Scientist: How does this 68-residue minibinder sit on its target, a putative bacterial thioesterase?

Target: MKKVIFTENVHTYHIDFAGHVSNIVYIQWMEIGRLKLLEAIGMPVHEIIEKLGLLPTLIRTEARYHKQLFLGDTVRIEVWLSRLRHVSANMEFRFYNCNDELTVSGTQTGLFIDKKSHQPTPLDKKSLASFAEYLDQEAKQKSISP

Starting design: MSEDTFIVVEQALIKADEDPEKVIKRLLKKLRKEYGKRILNVHVIIQRFRVGGEPYLKIMVIAVIREN

Modelled complex:
């Protein structure tokens, strides 16, 4: 199973008055991770929109905070798929500090909206096969069953 | 974050000529049904952008939820 892995640095504009990274920043970092995943499978978002006429759209995000990040920290972010359907996918996000401790875990549910019909639209077989390279082995077994 | 809390975001993409208040109310109702009094705080973010000259709204209803 492949993962998208990247790092971000914590800067002053990420920090709220409580002295740690604010919740909205993690949502923004998940967006970066999602866009990098799309790029890694050969579907950068501008090409999905322009060539396929589809809008990559989120319907739900969840985030759980286990440890805090502070100014000057570096965070490693890992992204993969936990579920892949013809119309929708679930993405997993893990955020690690420099000690390899899990700081935040997240999930997102996404789908593609046809620009003209404004309806959810299934992906073609080539796109699904590319996404499947990032699908967790345990999730692959469950996806085949249902 | 030091407290036992987590974040749930309900979101939608709508065309700019659709009623954003109606969508926000629907997303809020879904969160209230699921979590009720465990909701500590709610933030609404609306971003306008264009795709091929067509204006869209990205609506995010962000809830801070108490673990229980």
């Amino acid at each position: 199973m492949k993962k998208v892995i990247f790092t971000e640095n914590v800067h002053t504009y990420h920090i709220d008055f409580a002295g740690h990274v604010s919740n909205i920043v993690y949502i923004q970092w998940m967006e970066i991770g999602r866009l990098k995943l799309l790029e890694a499978i050969g579907m950068p978002v501008h090409e999905i929109i322009e060539k396929l006429g589809l809008l990559p759209t989120l319907i739900r995000t969840e985030a759980r905070y286990h440890k805090q990040l502070f100014l000057g920290d570096t965070v490693r972010i890992e992204v993969w798929l936990s579920r892949l359907r013809h119309v929708s996918a679930n993405m997993e996000f893990r955020f690690y500090n420099c000690n390899d401790e899990l700081t935040v875990s997240g999930t997102q549910t996404g789908l593609f909206i046809d620009k003209k019909s404004h309806q959810p639209t299934p992906l073609d077989k080539k796109s699904l096969a590319s996404f499947a390279e990032y699908l967790d082995q345990e999730a692959k077994q469950k996806s085949i069953s249902p | 974050m030091s407290e036992d809390t987590f974040i749930v975001v309900e979101q939608a993409l709508i065309k700019a000529d659709e009623d954003p208040e109606k969508v926000i109310k629907r997303l809020l109702k879904k969160l209230r049904k699921e979590y009720g009094k465990r909701i500590l705080n709610v933030h609404v973010i609306i971003q306008r952008f264009r795709v091929g000259g067509e204006p869209y709204l990205k609506i995010m209803v962000i809830a801070v939820i108490r673990e229980n």

Colleague: Its first strand pairs with a target strand, with backbone hydrogen bonds from binder Ile7, Val9 and Gln11 to target Ala63, Thr61 and Ile59. Binder Leu13, Val51 and Tyr56 gather around target Leu55, while binder glutamates form salt bridges with target Arg60 and Arg64. Every structure and effect on binding here is computed, not measured.

Scientist: What does the binder mutation p.Phe6Ile do in the first round?

Colleague: It ties with the start in silico, so Phe6 stays. Either side chain at this first-strand position rests against target Arg64. Binder Asp4 gains contacts with target Arg64 and His66, while binder Gln11 loses its hydrogen bond to target Thr61, so the shifts may cancel.

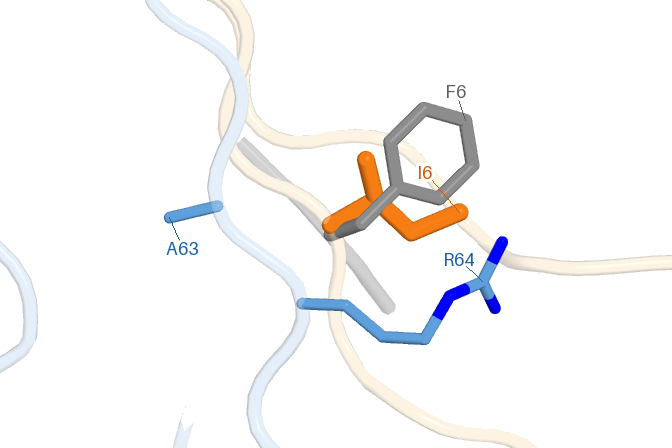
The p.Phe6Ile site, with the old side chain in gray, the new in orange, and target Ala63 and Arg64 in blue. Only one of the repeated predictions is pictured each time, with dashes for its possible hydrogen bonds; the text follows the consensus of the predictions, so the two can differ.

Scientist: And p.Tyr35Val, in the helix?

Colleague: That is expected to hurt. Tyrosine hydrogen-bonds to target Arg60, whereas valine makes no lasting contact, probably because it is too short.

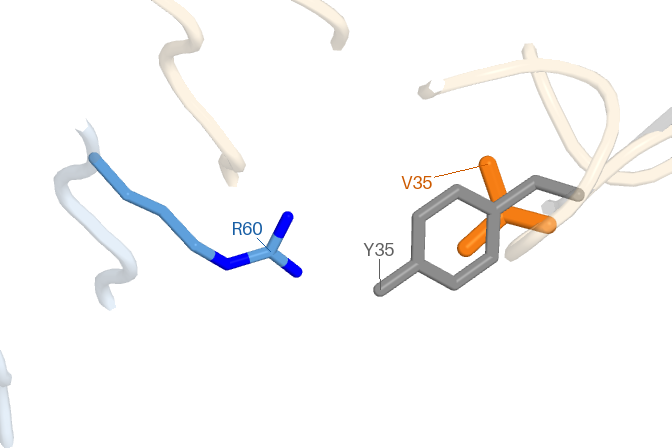
The p.Tyr35Val site beside target Arg60.

Scientist: What about p.Tyr56Ile, on the third strand?

Colleague: It underperforms the start by a wide margin in silico. The tyrosine lies against target Leu55, and isoleucine loses that contact. The broad ring may be needed to cover this hydrophobic spot.

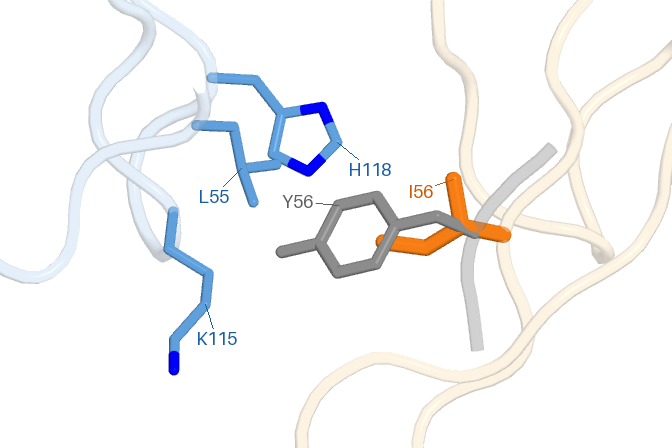
The p.Tyr56Ile site with target Leu55, Lys115 and His118.

Scientist: How does p.Gln11Ile fare?

Colleague: It is much less likely to bind, by the model. Isoleucine keeps the strand pairing and the contacts with target Leu58 and Ile59, but cannot make glutamine's side-chain hydrogen bond to Thr61. That bond also disappears harmlessly in the first round, so other losses may contribute: binder Ile7 leaves target Tyr65, for example.

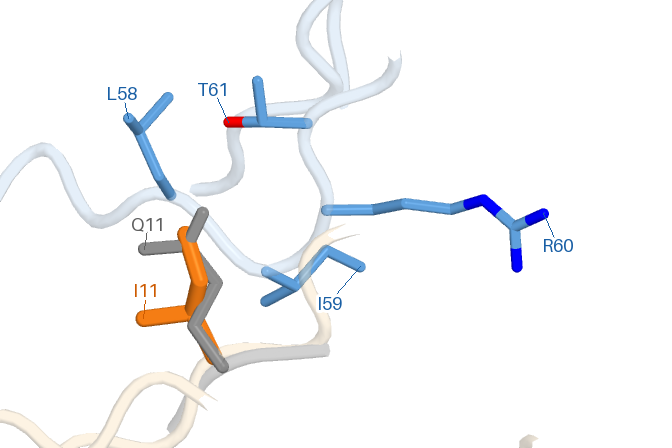
The p.Gln11Ile site along target Leu58, Ile59, Arg60 and Thr61.

Scientist: What happens with p.Glu3Leu, in the N-terminal loop?

Colleague: It outperforms the start in silico and becomes the running best. Glutamate has no stable partner, but leucine settles against target Tyr65, His66, Lys67 and Gln68, and binder Met1 now reaches target Asn23. Polar residues also offer rings and carbon chains, which leucine plausibly covers.

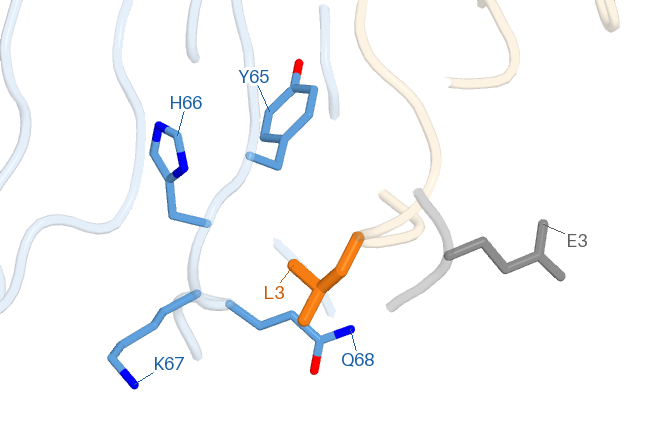
The p.Glu3Leu site with target Tyr65, His66, Lys67 and Gln68, the old binder overlaid on the new pose.

Scientist: With Leu3 in place, what does p.Val9Ser do?

Colleague: The result is expected to be a weaker binder. Serine preserves the backbone bond to target Thr61 but gives up valine's packing there, and a new salt bridge from binder Lys58 to target Glu31 apparently cannot compensate. Valine's compact, branched shape probably suits this strand position.

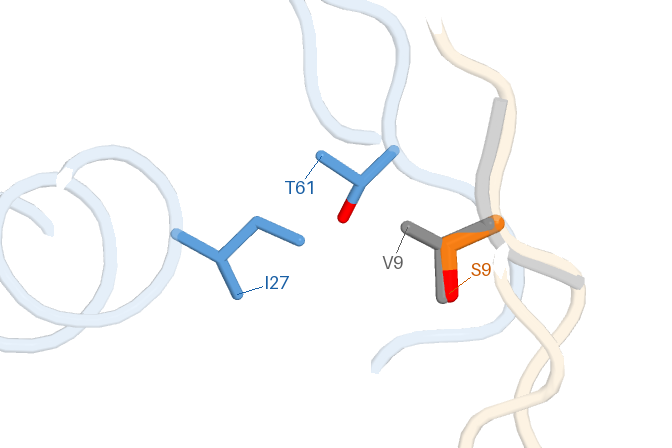
The p.Val9Ser site near target Ile27 and Thr61.

Scientist: And p.Tyr35Met?

Colleague: It matches the running best in silico, and Tyr35 stays. Methionine only grazes target Arg60, so tyrosine's hydrogen bond looks dispensable. Given the valine result, side-chain length may matter more.

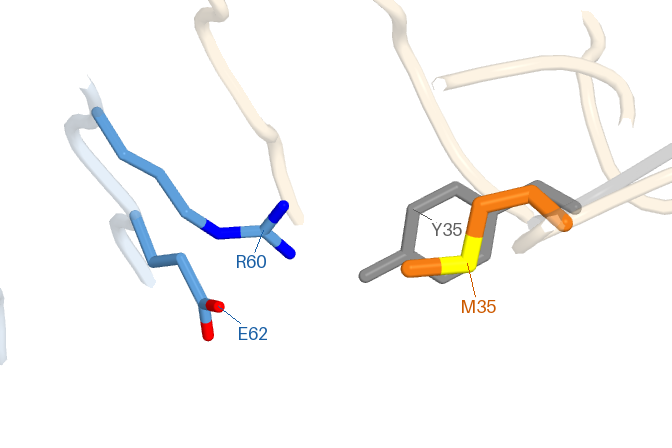
The p.Tyr35Met site with target Arg60 and Glu62.

Scientist: What comes of p.Met1Pro?

Colleague: It is expected to help, and joins Leu3 in the running best. Like methionine, proline touches target Asn23 and Tyr65, but it adds contact with Tyr26 and a backbone hydrogen bond to Gln68. Its rigid ring may seat the end of the chain more snugly.

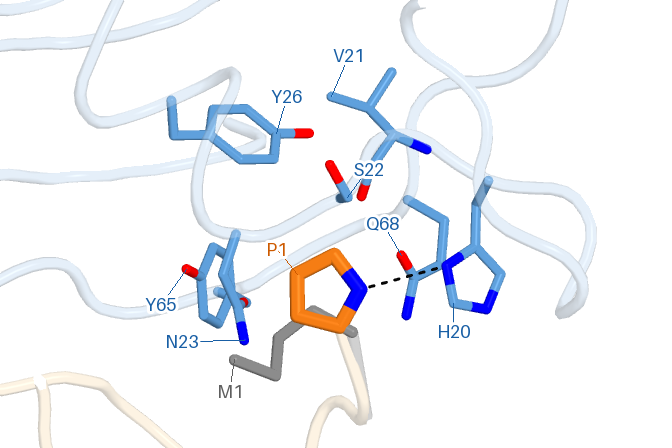
The p.Met1Pro site among target residues including Asn23, Tyr26, Tyr65 and Gln68.

Scientist: How about p.Lys15Arg, farther along the first strand?

Colleague: Predicted binding is essentially unchanged, so Lys15 remains. Both residues lean on target His118, and arginine adds a hydrogen bond to it, which may gain little in competition with water.

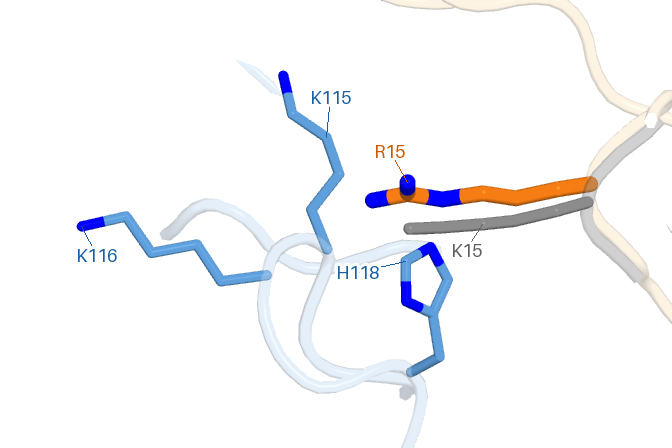
The p.Lys15Arg site with target Lys115, Lys116 and His118.

Scientist: What does p.Phe6Ile do on the design carrying Pro1 and Leu3?

Colleague: Here it is expected to give a far weaker binder. Isoleucine still meets target Arg64, but neighbouring binder Ile7 loses contact with target Ile27 and Ala63. Phenylalanine may help hold that stretch in place. A mutation that is neutral in one background can be costly in another.

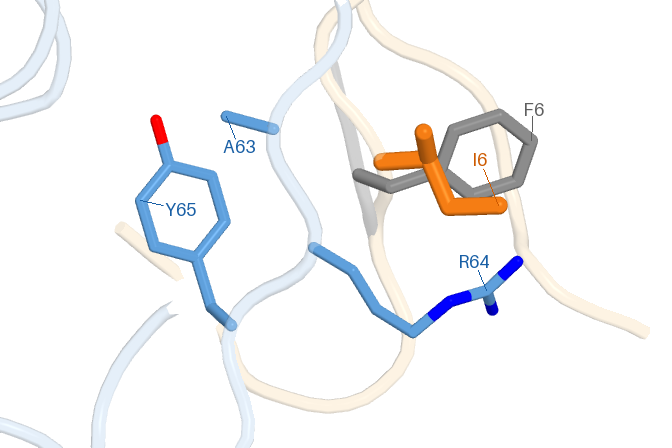
The p.Phe6Ile site beside target Ala63, Arg64 and Tyr65.

Scientist: And p.Val9Leu?

Colleague: By the model, it is less likely to bind than the running best. Leucine keeps valine's contacts with target Thr61 and also reaches Ile27. However, binder Ile62 loses that same Ile27, binder Gln11 loses its bond to Thr61, and binder Lys30 comes close to the likewise positive target Arg60. The extra bulk seems to disturb its neighbours.

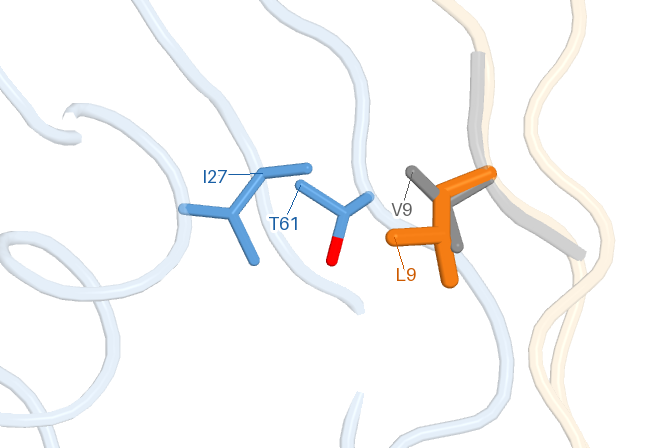
The p.Val9Leu site with target Ile27 and Thr61.

Scientist: Where does p.Ile7Met land?

Colleague: It outperforms the running best in silico and is carried forward. Both residues touch target Asn23, Ile27, Ala63 and Tyr65, with the same backbone bond to Ala63, so the contacts do not explain the gain. Flexible methionine might simply fit better.

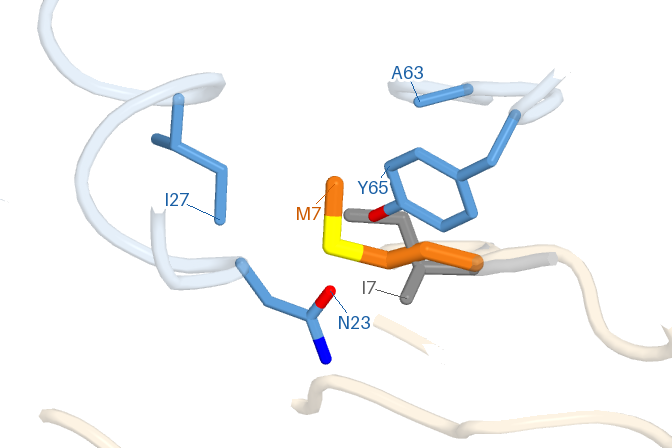
The p.Ile7Met site among target Asn23, Ile27, Ala63 and Tyr65.

Scientist: What about p.Met7His?

Colleague: It is expected to hurt badly. Histidine hydrogen-bonds to target Asn23 and Tyr65 but abandons methionine's packing against Ile27 and Ala63, and binder Ile62 also parts from Ile27. The polar bonds appear to be a poor trade for covering that nonpolar surface.

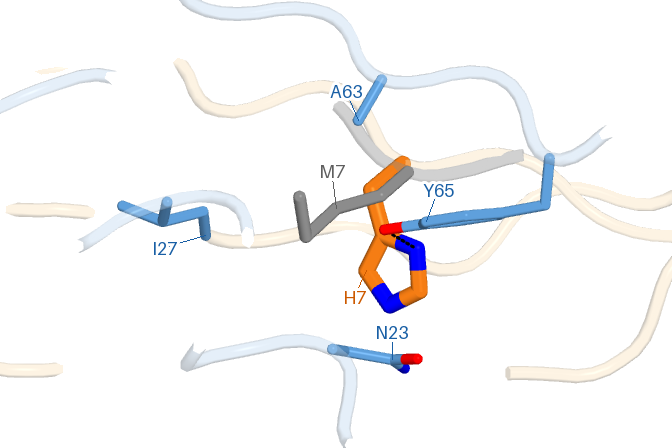
The p.Met7His site with target Asn23, Ile27, Ala63 and Tyr65.

Scientist: How does p.Lys58Arg do, on the third strand?

Colleague: It is about as likely to bind, by the model, and is not kept. Lysine only brushes target Glu31 and arginine finds no regular partner, so there seems to be little to lose.

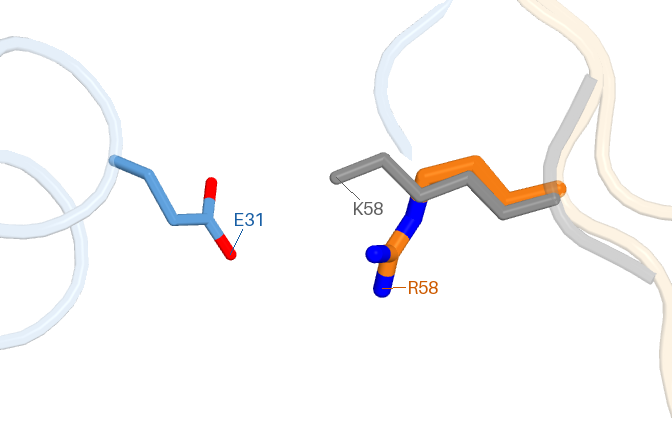
The p.Lys58Arg site near target Glu31.

Scientist: And p.Met7Ser?

Colleague: In silico, it greatly underperforms the running best. Serine keeps the backbone bond to target Ala63 and hydrogen-bonds to Tyr65, but no longer fills the space against Asn23, Ile27 and Ala63. Binder Gln11 also loses its pairing with target Ile59. As with histidine, missing hydrophobic contact is the likely cause.

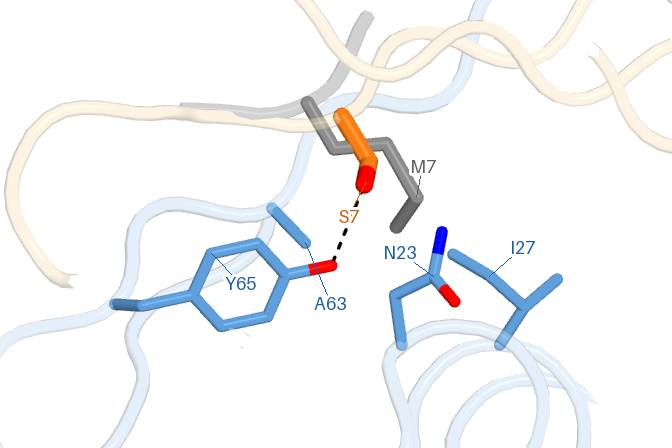
The p.Met7Ser site with target Asn23, Ile27, Ala63 and Tyr65.

Scientist: What does p.Leu28Lys do?

Colleague: It makes no appreciable difference to predicted binding, so Leu28 stays. Neither residue at this helix position engages the target, which probably explains the tie.

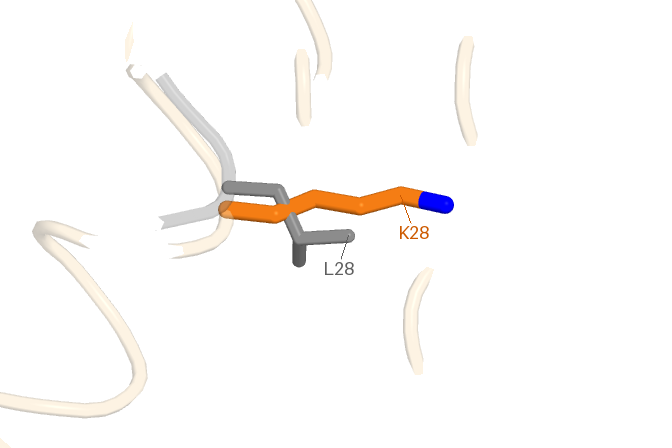
The p.Leu28Lys site, with no target residue close enough to draw.

Scientist: Which design comes out best overall?

Colleague: The one carrying p.Met1Pro + p.Glu3Leu + p.Ile7Met. It is expected to be a much stronger binder than the start, and its interface is predicted with confidence.

Its sequence: PSLDTFMVVEQALIKADEDPEKVIKRLLKKLRKEYGKRILNVHVIIQRFRVGGEPYLKIMVIAVIREN

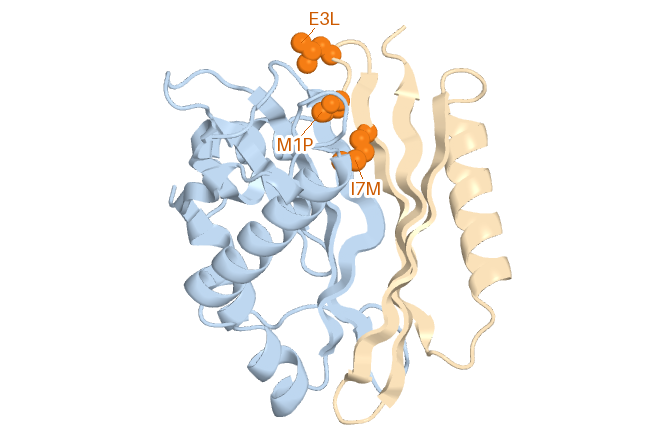
The final complex, with the target pale blue, the binder pale orange, and the side chains changed by p.Met1Pro + p.Glu3Leu + p.Ile7Met as orange spheres.

Scientist: So what does this target want from a binder?

Colleague: The predictions favor a strand paired with target Ile59, Thr61 and Ala63. On it, the binder does best with a sizeable nonpolar residue at 7, methionine above isoleucine, along with compact valine at 9, glutamine at 11 and aromatic phenylalanine at 6. At one end, binder Pro1 and Leu3 cover the surface around target Tyr65. At the other, the ring of binder Tyr56 covers target Leu55. Binder position 35 favors a long side chain near target Arg60. Binder Glu10, Glu34 and Glu67 retain their salt bridges to target Arg60 and Arg64, though no round tests them.

The predictions disfavor polar residues at binder position 7, even when they add hydrogen bonds, as well as serine or leucine at 9, valine at 35, and isoleucine at 11 or 56. Isoleucine at 6 is also best avoided once Pro1 and Leu3 are present.